The starting design was a 94-residue helical minibinder, modelled against a DUF2188 domain-containing protein from Mesorhizobium. Its second helix lay across the target's strands and an adjoining helix, while its first helix covered the end of that target helix. Every structure and every effect on binding described here was a computed prediction, not a measurement.

Target sequence: MGHVRYFISKTGDQWLVRFDGKDYPYSAYTEAVRAAVKAASSVSATGYGAEVLVQGVDGKWRTEWPID

Starting design: SNPHVQKALRLVARVIRRGGKSRRMKRLVATLHTYVNGYMLLEDILEANPGDEAARREAERILRKAKIVRRALKKDFRALLAAHGEEDDEDDND

Backbone model:
């Protein structure tokens, strides 16, 4: 069973979704999260593991999706 | 919403549910997920910025690669099913 992770962080004026070594830029936090969760939920529906992580201002990564 | 993405996701789901993947099929599933996920992220960017031609070209390139990988995975999946006297009921043609 494969597993994918989407990493969201802020760089300059953009919010980046990092997936498979590539960065996908969004102008707002909520847009980045929505995009990553949409992709992760679609992957999860196939039986693959998926999660979205967001980097806080302290530099730590925290799970944003799925929510327990 | 993109019909090619939905075809790819449905095929992956059938392959995972059936099980018995060869090493090549496992690589194809991982590759297909990578392409489909990249495409979905670019699709969201293009919804917000429809004039982003670089994102559009990248999305089109990724979608073409996804179609190739989906066809290869479908071929391997049908061979697996045939070896066990089964058939793939889903007809998601190119």
């Amino acid at each position: 069973m494969g597993h994918v992770r989407y990493f969201i962080s802020k760089t300059g004026d953009q919010w980046l979704v990092r997936f498979d070594g590539k960065d996908y830029p969004y102008s707002a936090y909520t847009e980045a999260v929505r995009a990553a969760v949409k992709a992760a939920s679609s992957v999860s529906a196939t039986g693959y593991g998926a999660e979205v992580l967001v980097q806080g201002v302290d530099g730590k990564w925290r799970t944003e999706w799925p929510i327990d | 919403s993109n019909p090619h993405v939905q075809k790819a996701l449905r095929l992956v789901a059938r392959v995972i549910r059936r099980g018995g993947k060869s090493r090549r099929m496992k690589r194809l599933v991982a590759t297909l997920h990578t392409y489909v996920n990249g495409y979905m992220l670019l699709e969201d960017i293009l919804e917000a910025n429809p004039g982003d031609e670089a994102a559009r070209r990248e999305a089109e390139r990724i979608l073409r690669k996804a179609k190739i990988v989906r066809r290869a995975l479908k071929k391997d999946f049908r061979a697996l099913l045939a070896a066990h006297g089964e058939e793939d009921d889903e007809d998601d043609n190119d």

On the binder's first helix, Leu9, Val12, Ala13 and Ile16 gathered around target Thr46. On the second, Asn37 hydrogen-bonded to target Tyr6, Leu41 sat among target Tyr6, Val17, Phe19, Tyr24 and Ala35, and Asp44 formed a salt bridge with target Lys38.

The first candidate carried M40I, in the second helix, where methionine had rested on target Ala39 and Ser42. The predicted interface was far more stable, and the edit was kept. Ile40 lay against target Lys38 and Ala39, and binder Leu9, Leu41 and Glu43 gained contacts with the same target helix. The shorter, branched side chain probably let the helices settle together.

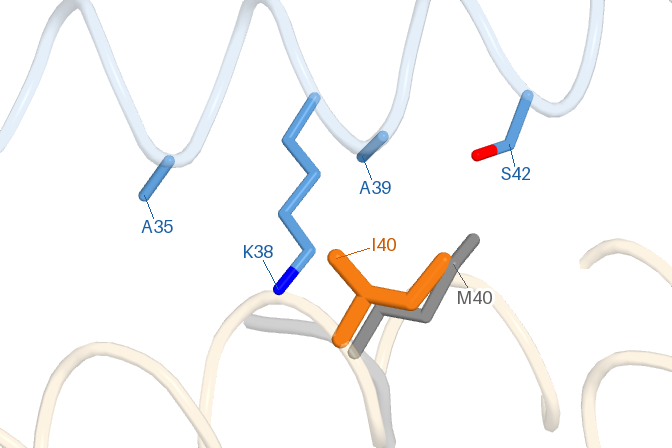
M40I beside target Lys38, Ala39 and Ser42, with the old side chain in gray, the new one in orange and the target's residues in blue. Only one of the repeated predictions is pictured each time, with dashes for its possible hydrogen bonds; some don't hold up in repeat predictions, and the text doesn't count them.

The next candidate combined K21P, in a loop, with H33L and G38R, in the second helix. Lys21 had no steady partner, His33 had touched target Val43 and Tyr48 and hydrogen-bonded to Thr46, and Gly38 had only grazed target Phe19 and Tyr24. With these installed, the binder was predicted to be far superior, and it became the best design so far. Pro21 met target Met1, Leu33 kept the nonpolar contacts, and Arg38 covered target Phe19 and Tyr24 while pairing with Asp20. Filling the space above glycine may have helped, but no edit could be credited separately.

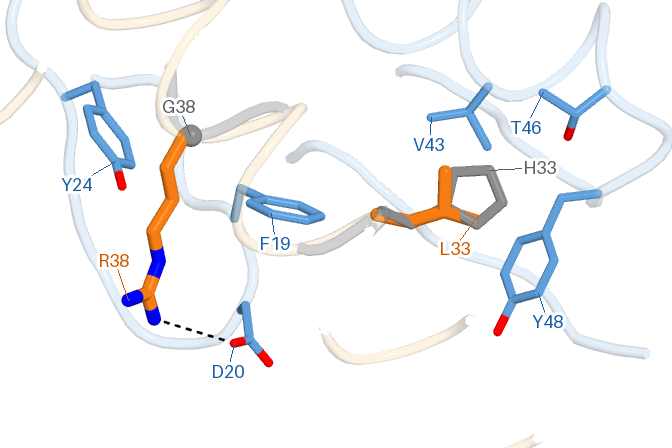
H33L and G38R with target Phe19, Asp20, Tyr24, Val43, Thr46 and Tyr48.

I16Y, P21A and L42F came together. Ile16 had nestled among target Met1, Thr46, Gly47 and Tyr48, Pro21 against target Met1, and Leu42 against target Tyr24. Predicted affinity came out far behind the best design so far. The candidate could not be placed reliably on the target, so no contacts explained the loss, though the two added rings may have crowded the interface.

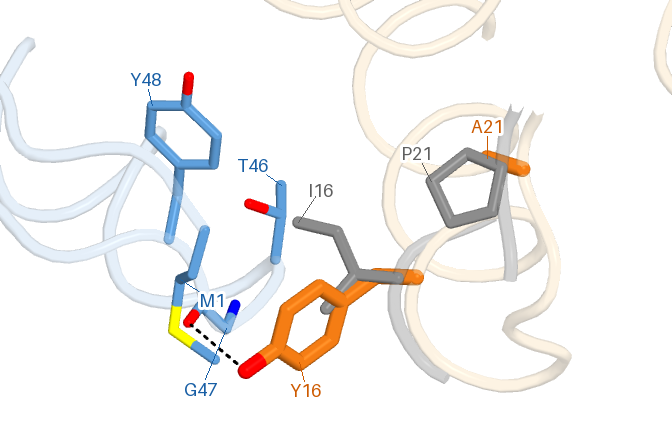
I16Y and P21A with target Met1, Thr46, Gly47 and Tyr48.

Another candidate joined I16V, at that same first-helix site, with R38S and L41Y. Arg38 had spanned target Phe19, Asp20 and Tyr24, and Leu41 had touched target Val17, Phe19, Tyr24 and Ala35. Modelled binding weakened sharply. Val16 no longer reached target Thr46, Ser38 held only a hydrogen bond to target Tyr24, and Tyr41 lay on target Tyr24 and Tyr26. Each edit gave up packing, so any could have contributed.

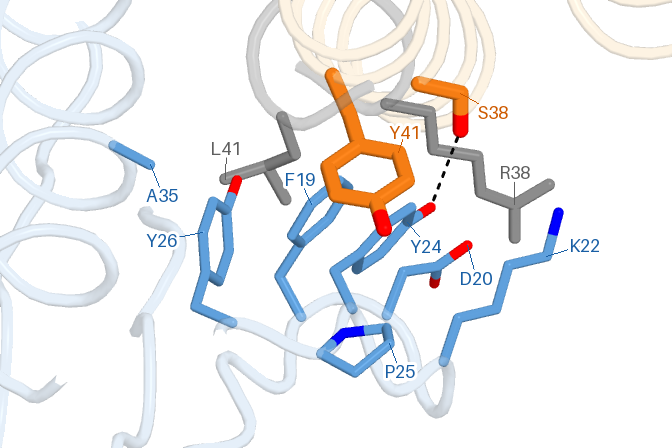
L41Y and R38S with target Phe19, Asp20, Tyr24, Tyr26 and Ala35.

I40F put a ring where isoleucine had met target Lys38 and Ala39. The complex was expected to be less stable, and Ile40 stayed. Phe40 kept both contacts and added target Ser42, which suggested that a compact shape mattered more here than extra reach.

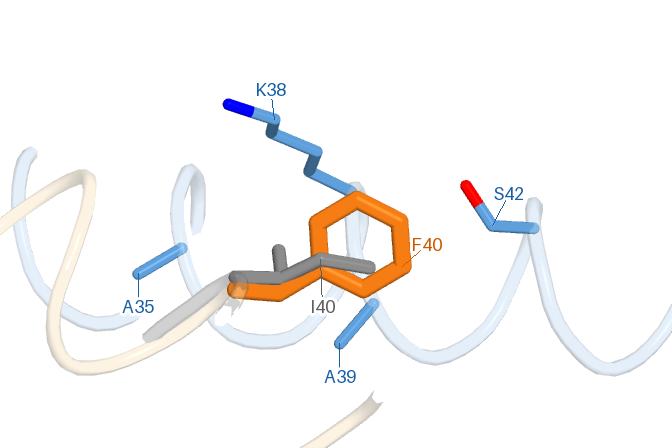
I40F beside target Lys38, Ala39 and Ser42.

K26L, D44W and E47W were spread along the second helix. Lys26 had brushed target Met1, Asp44 had paired with target Arg34 and Lys38 and touched Ala35, and Glu47 had paired with target Arg34. Neither this candidate nor the best design so far was the better predicted binder, so the edits were dropped. Leu26 rested on target Met1 and Trp44 on target Arg34 and Ala35, while Trp47 found no steady partner and binder Glu43 lost its salt bridge. New packing may have offset the lost charge pairs.

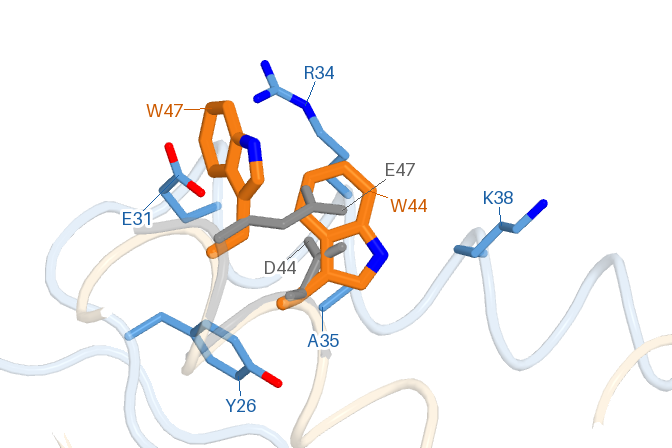
D44W and E47W with target Arg34, Ala35 and Lys38.

I16F replaced the isoleucine lying among target Met1, Thr46, Gly47 and Tyr48. The computed interface was far less stable. Phe16 retained only target Gly47, so the ring was probably too bulky for the nook where the target's helix turned into a loop.

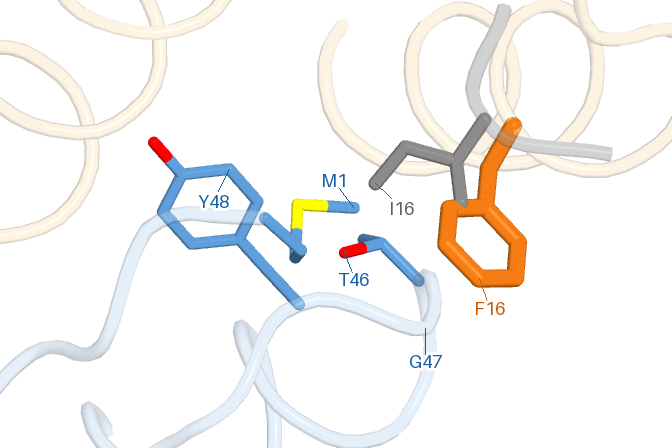
I16F with target Met1, Thr46, Gly47 and Tyr48.

V12N changed a first-helix valine that leaned on target Thr46. The result was predicted to be an inferior binder. Asn12 still touched that threonine, but binder Ile16 lost target Gly47 and binder Thr34 lost target Phe19. An amide is costly to shield from water without a hydrogen bond in return, which may have counted against it.

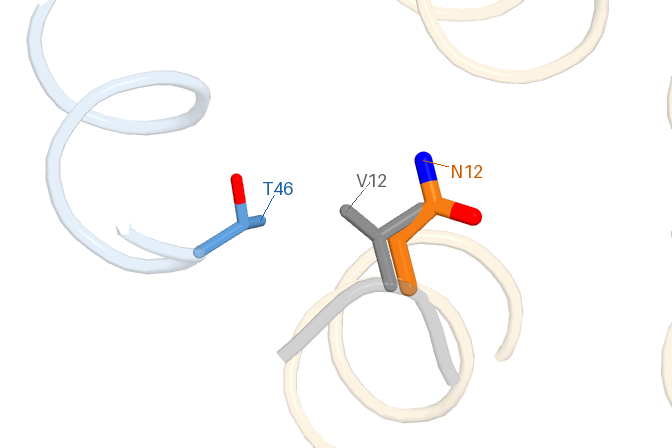
V12N beside target Thr46.

K26R exchanged one positive side chain for another where lysine had only skimmed target Met1. Predicted affinity came out about even, and Lys26 was retained. Arg26 made fuller contact with that methionine, but, as with leucine, packing at this edge seemed to add little.

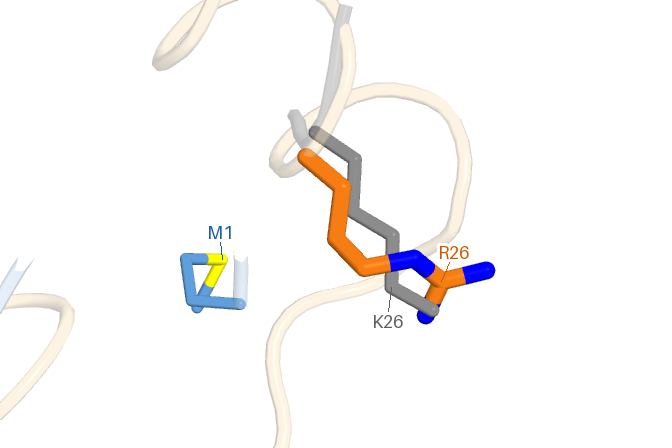
K26R beside target Met1.

L42F was then tried alone, at the leucine resting on target Tyr24. Computed binding weakened greatly. Phe42 still met the tyrosine, but binder Arg38 lost its hold on that ring and binder Thr34 came off target Phe19. The larger side chain probably disturbed its neighbours' fit against the strands.

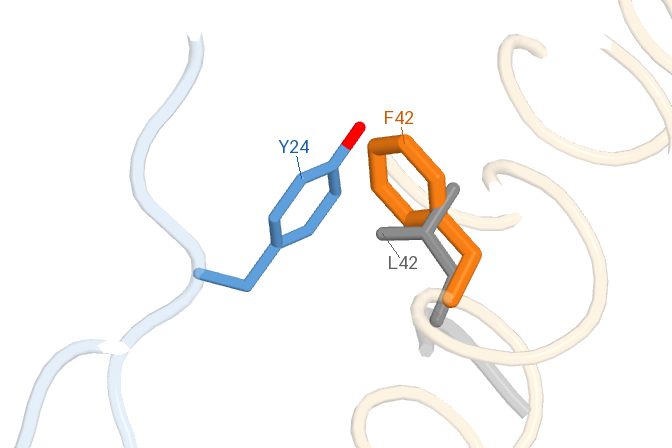
L42F beside target Tyr24.

V29I, N37H and I40M altered the second helix together. Val29 had touched target Tyr48, Asn37 had hydrogen-bonded to target Tyr6 beside Phe19 and Ala39, and Ile40 had lain on target Lys38 and Ala39. With these edits, the complex was expected to be far less stable. No dependable arrangement of the two proteins emerged, leaving the cause unresolved.

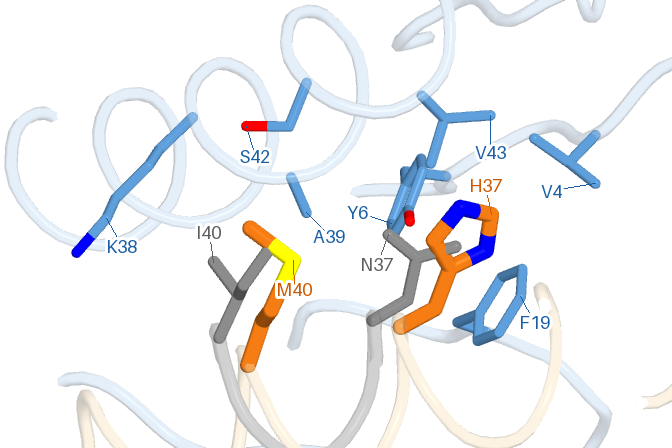
N37H and I40M with target Tyr6, Phe19, Lys38, Ala39 and Ser42.

I40M by itself restored the starting residue where isoleucine had contacted target Lys38 and Ala39. Of the two, the best design so far was the better predicted binder. Met40 shifted back to target Ala39 and Ser42, binder Glu43 and Asp44 each lost a salt bridge, and binder Ile16 left target Thr46. This again suggested that isoleucine seated the binder more snugly.

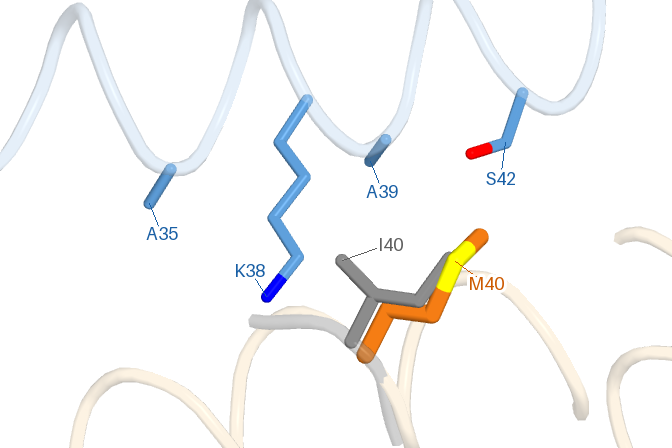
I40M beside target Lys38, Ala39 and Ser42.

L41Y alone replaced the leucine that sat among target Val17, Phe19, Tyr24 and Ala35 and made a backbone hydrogen bond with target Tyr26. The modelled interface was far less stable. Tyr41 touched only target Tyr24 and Tyr26, and binder Thr34, Arg38 and Leu42 all lost packing on the strands. The hydrophobic pocket between strands and helix apparently could not take a larger ring with a polar tip.

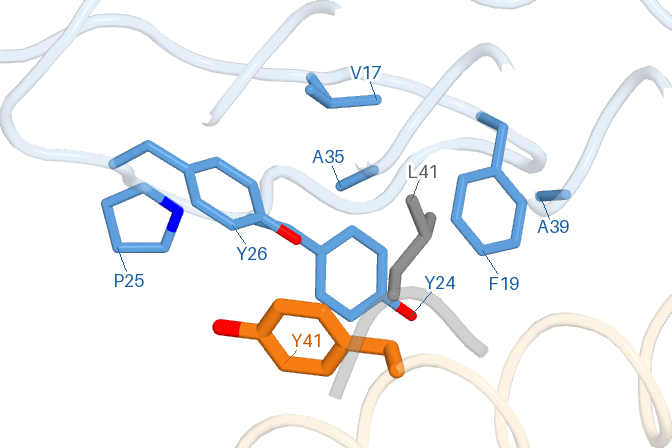
L41Y with target Val17, Phe19, Tyr24, Tyr26 and Ala35.

V29I alone added a carbon to the side chain facing target Tyr48. With it installed, the binder was predicted to be inferior. Ile29 touched the same tyrosine, and the contacts did not explain the difference.

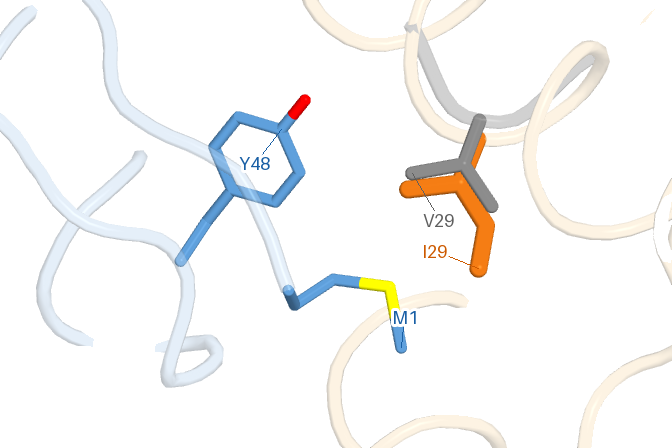
V29I with target Met1 and Tyr48.

T34N changed the second-helix threonine lying against target Phe19 and Asp20. Its computed affinity fell behind that of the best design so far. Asn34 kept both partners, so the contacts offered no clear reason, although threonine's methyl group may have suited the aromatic ring better than an amide did.

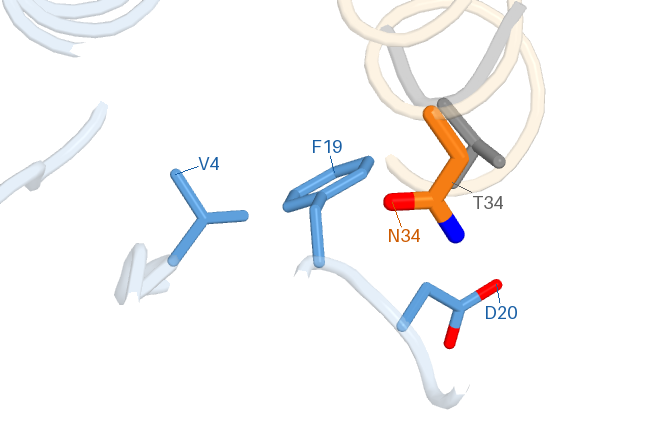
T34N beside target Phe19 and Asp20.

A13Q, N37R and I45H formed the next candidate. Ala13 had touched target Thr46, Asn37 had sat against target Tyr6, Phe19 and Ala39, and Ile45 had covered target Tyr24 and Tyr26. Predicted binding weakened steeply, and no trustworthy bound structure was obtained. Larger polar groups at closely packed sites were a plausible cause, though their shares could not be separated.

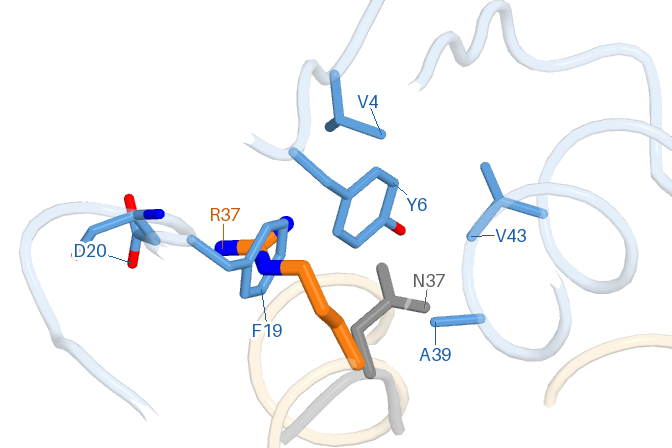
N37R, with the candidate laid onto the earlier design's pose, near target Val4, Tyr6, Phe19 and Val43.

N37S shortened the residue that hydrogen-bonded to target Tyr6 and pressed on Tyr6, Phe19 and Ala39. The complex was expected to be far more stable, and this candidate became the best design so far. Ser37 kept the hydrogen bond and both aromatic contacts but no longer touched target Ala39. Serine probably supplied the same polar link with less crowding.

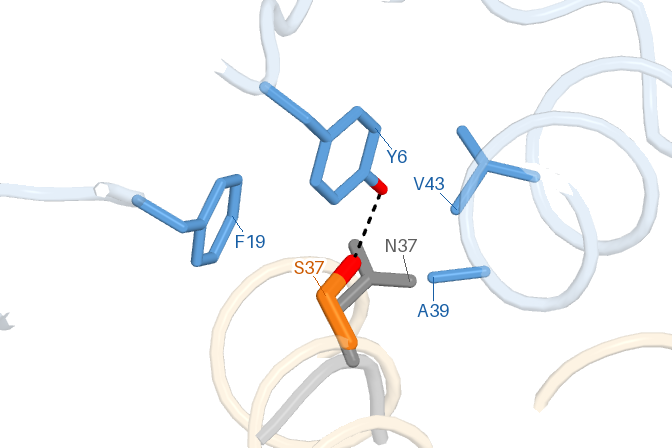
N37S with target Tyr6, Phe19, Ala39 and Val43.

I16T, P21K and S37R were made on that design. Ile16 had occupied its nook by target Thr46 and Tyr48, Pro21 had touched target Met1, and Ser37 had bonded to target Tyr6. The better predicted binder, by a wide margin, was the best design so far. Thr16 and Lys21 scarcely reached the target, while Arg37 kept the hydrogen bond and spread onto target Val4 and Val43. Contacts shifted elsewhere too, with binder Ala13 leaving target Thr46. Lost packing or the arginine's bulk could have been responsible.

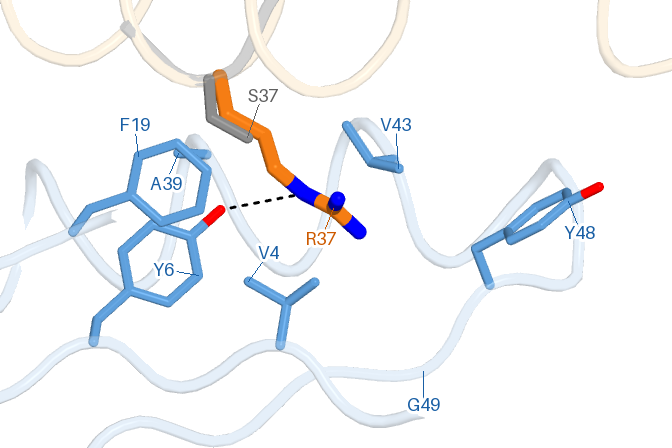
S37R with target Val4, Tyr6, Phe19 and Val43.

D44E lengthened the acid that paired with target Arg34 and Lys38 and touched Ala35. The predicted interface was about as stable as before, and Asp44 stayed. Glu44 preserved those contacts and added packing on target Lys38. The flexible basic partners could presumably accommodate either length.

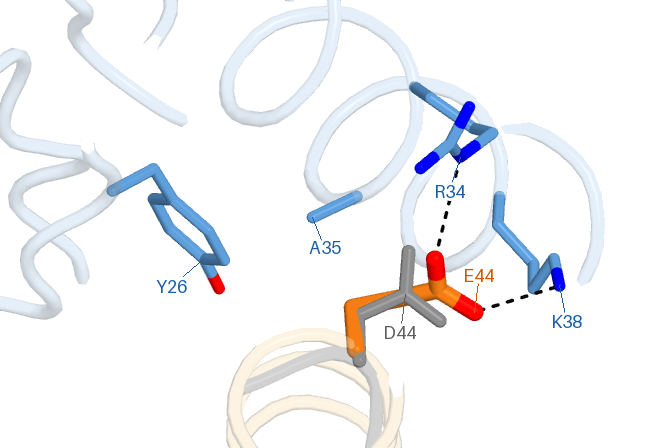
D44E with target Arg34, Ala35 and Lys38.

The best design overall carried K21P, H33L, N37S, G38R and M40I. It was predicted to bind far better than the start, with a confidently modelled interface.

Final design: SNPHVQKALRLVARVIRRGGPSRRMKRLVATLLTYVSRYILLEDILEANPGDEAARREAERILRKAKIVRRALKKDFRALLAAHGEEDDEDDND

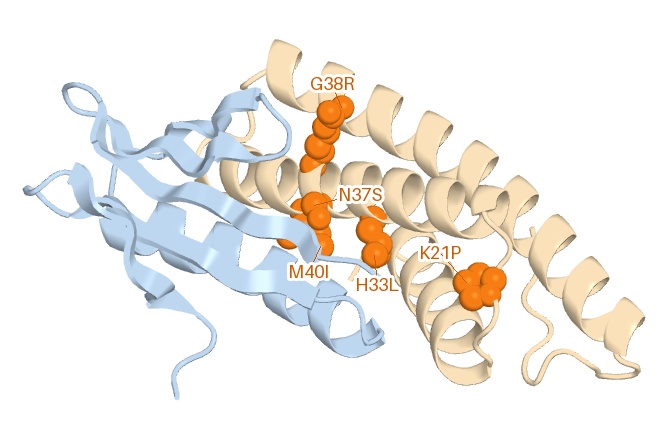
The whole final complex, with the target in pale blue, the binder in pale orange and the side chains that differ from the start as orange spheres.

Against this target, the predictions favored compact side chains along the middle of the binder's second helix. These were leucine at 41 for the pocket by target Val17, Phe19, Tyr24 and Ala35, leucine at 42 on target Tyr24, isoleucine at 40 against the target helix, and a small hydrogen-bonding serine at 37 facing target Tyr6. Around target Thr46 and Tyr48, they favored the binder's aliphatic Val12, Ile16 and Val29. Binder Arg38, which covered the target's aromatic strand surface and paired with its Asp20, was supported only as part of a group with Pro21 and Leu33. Binder positions 26 and 44 tolerated change without gain.

The predictions argued against aromatic rings at binder positions 16, 41 and 42 most strongly, and also against methionine or phenylalanine at 40, asparagine at 12 or 34, and isoleucine at 29. Large residues at 37 appeared only in poorly ranked combinations. Overall, a close fit seemed to serve better than added bulk.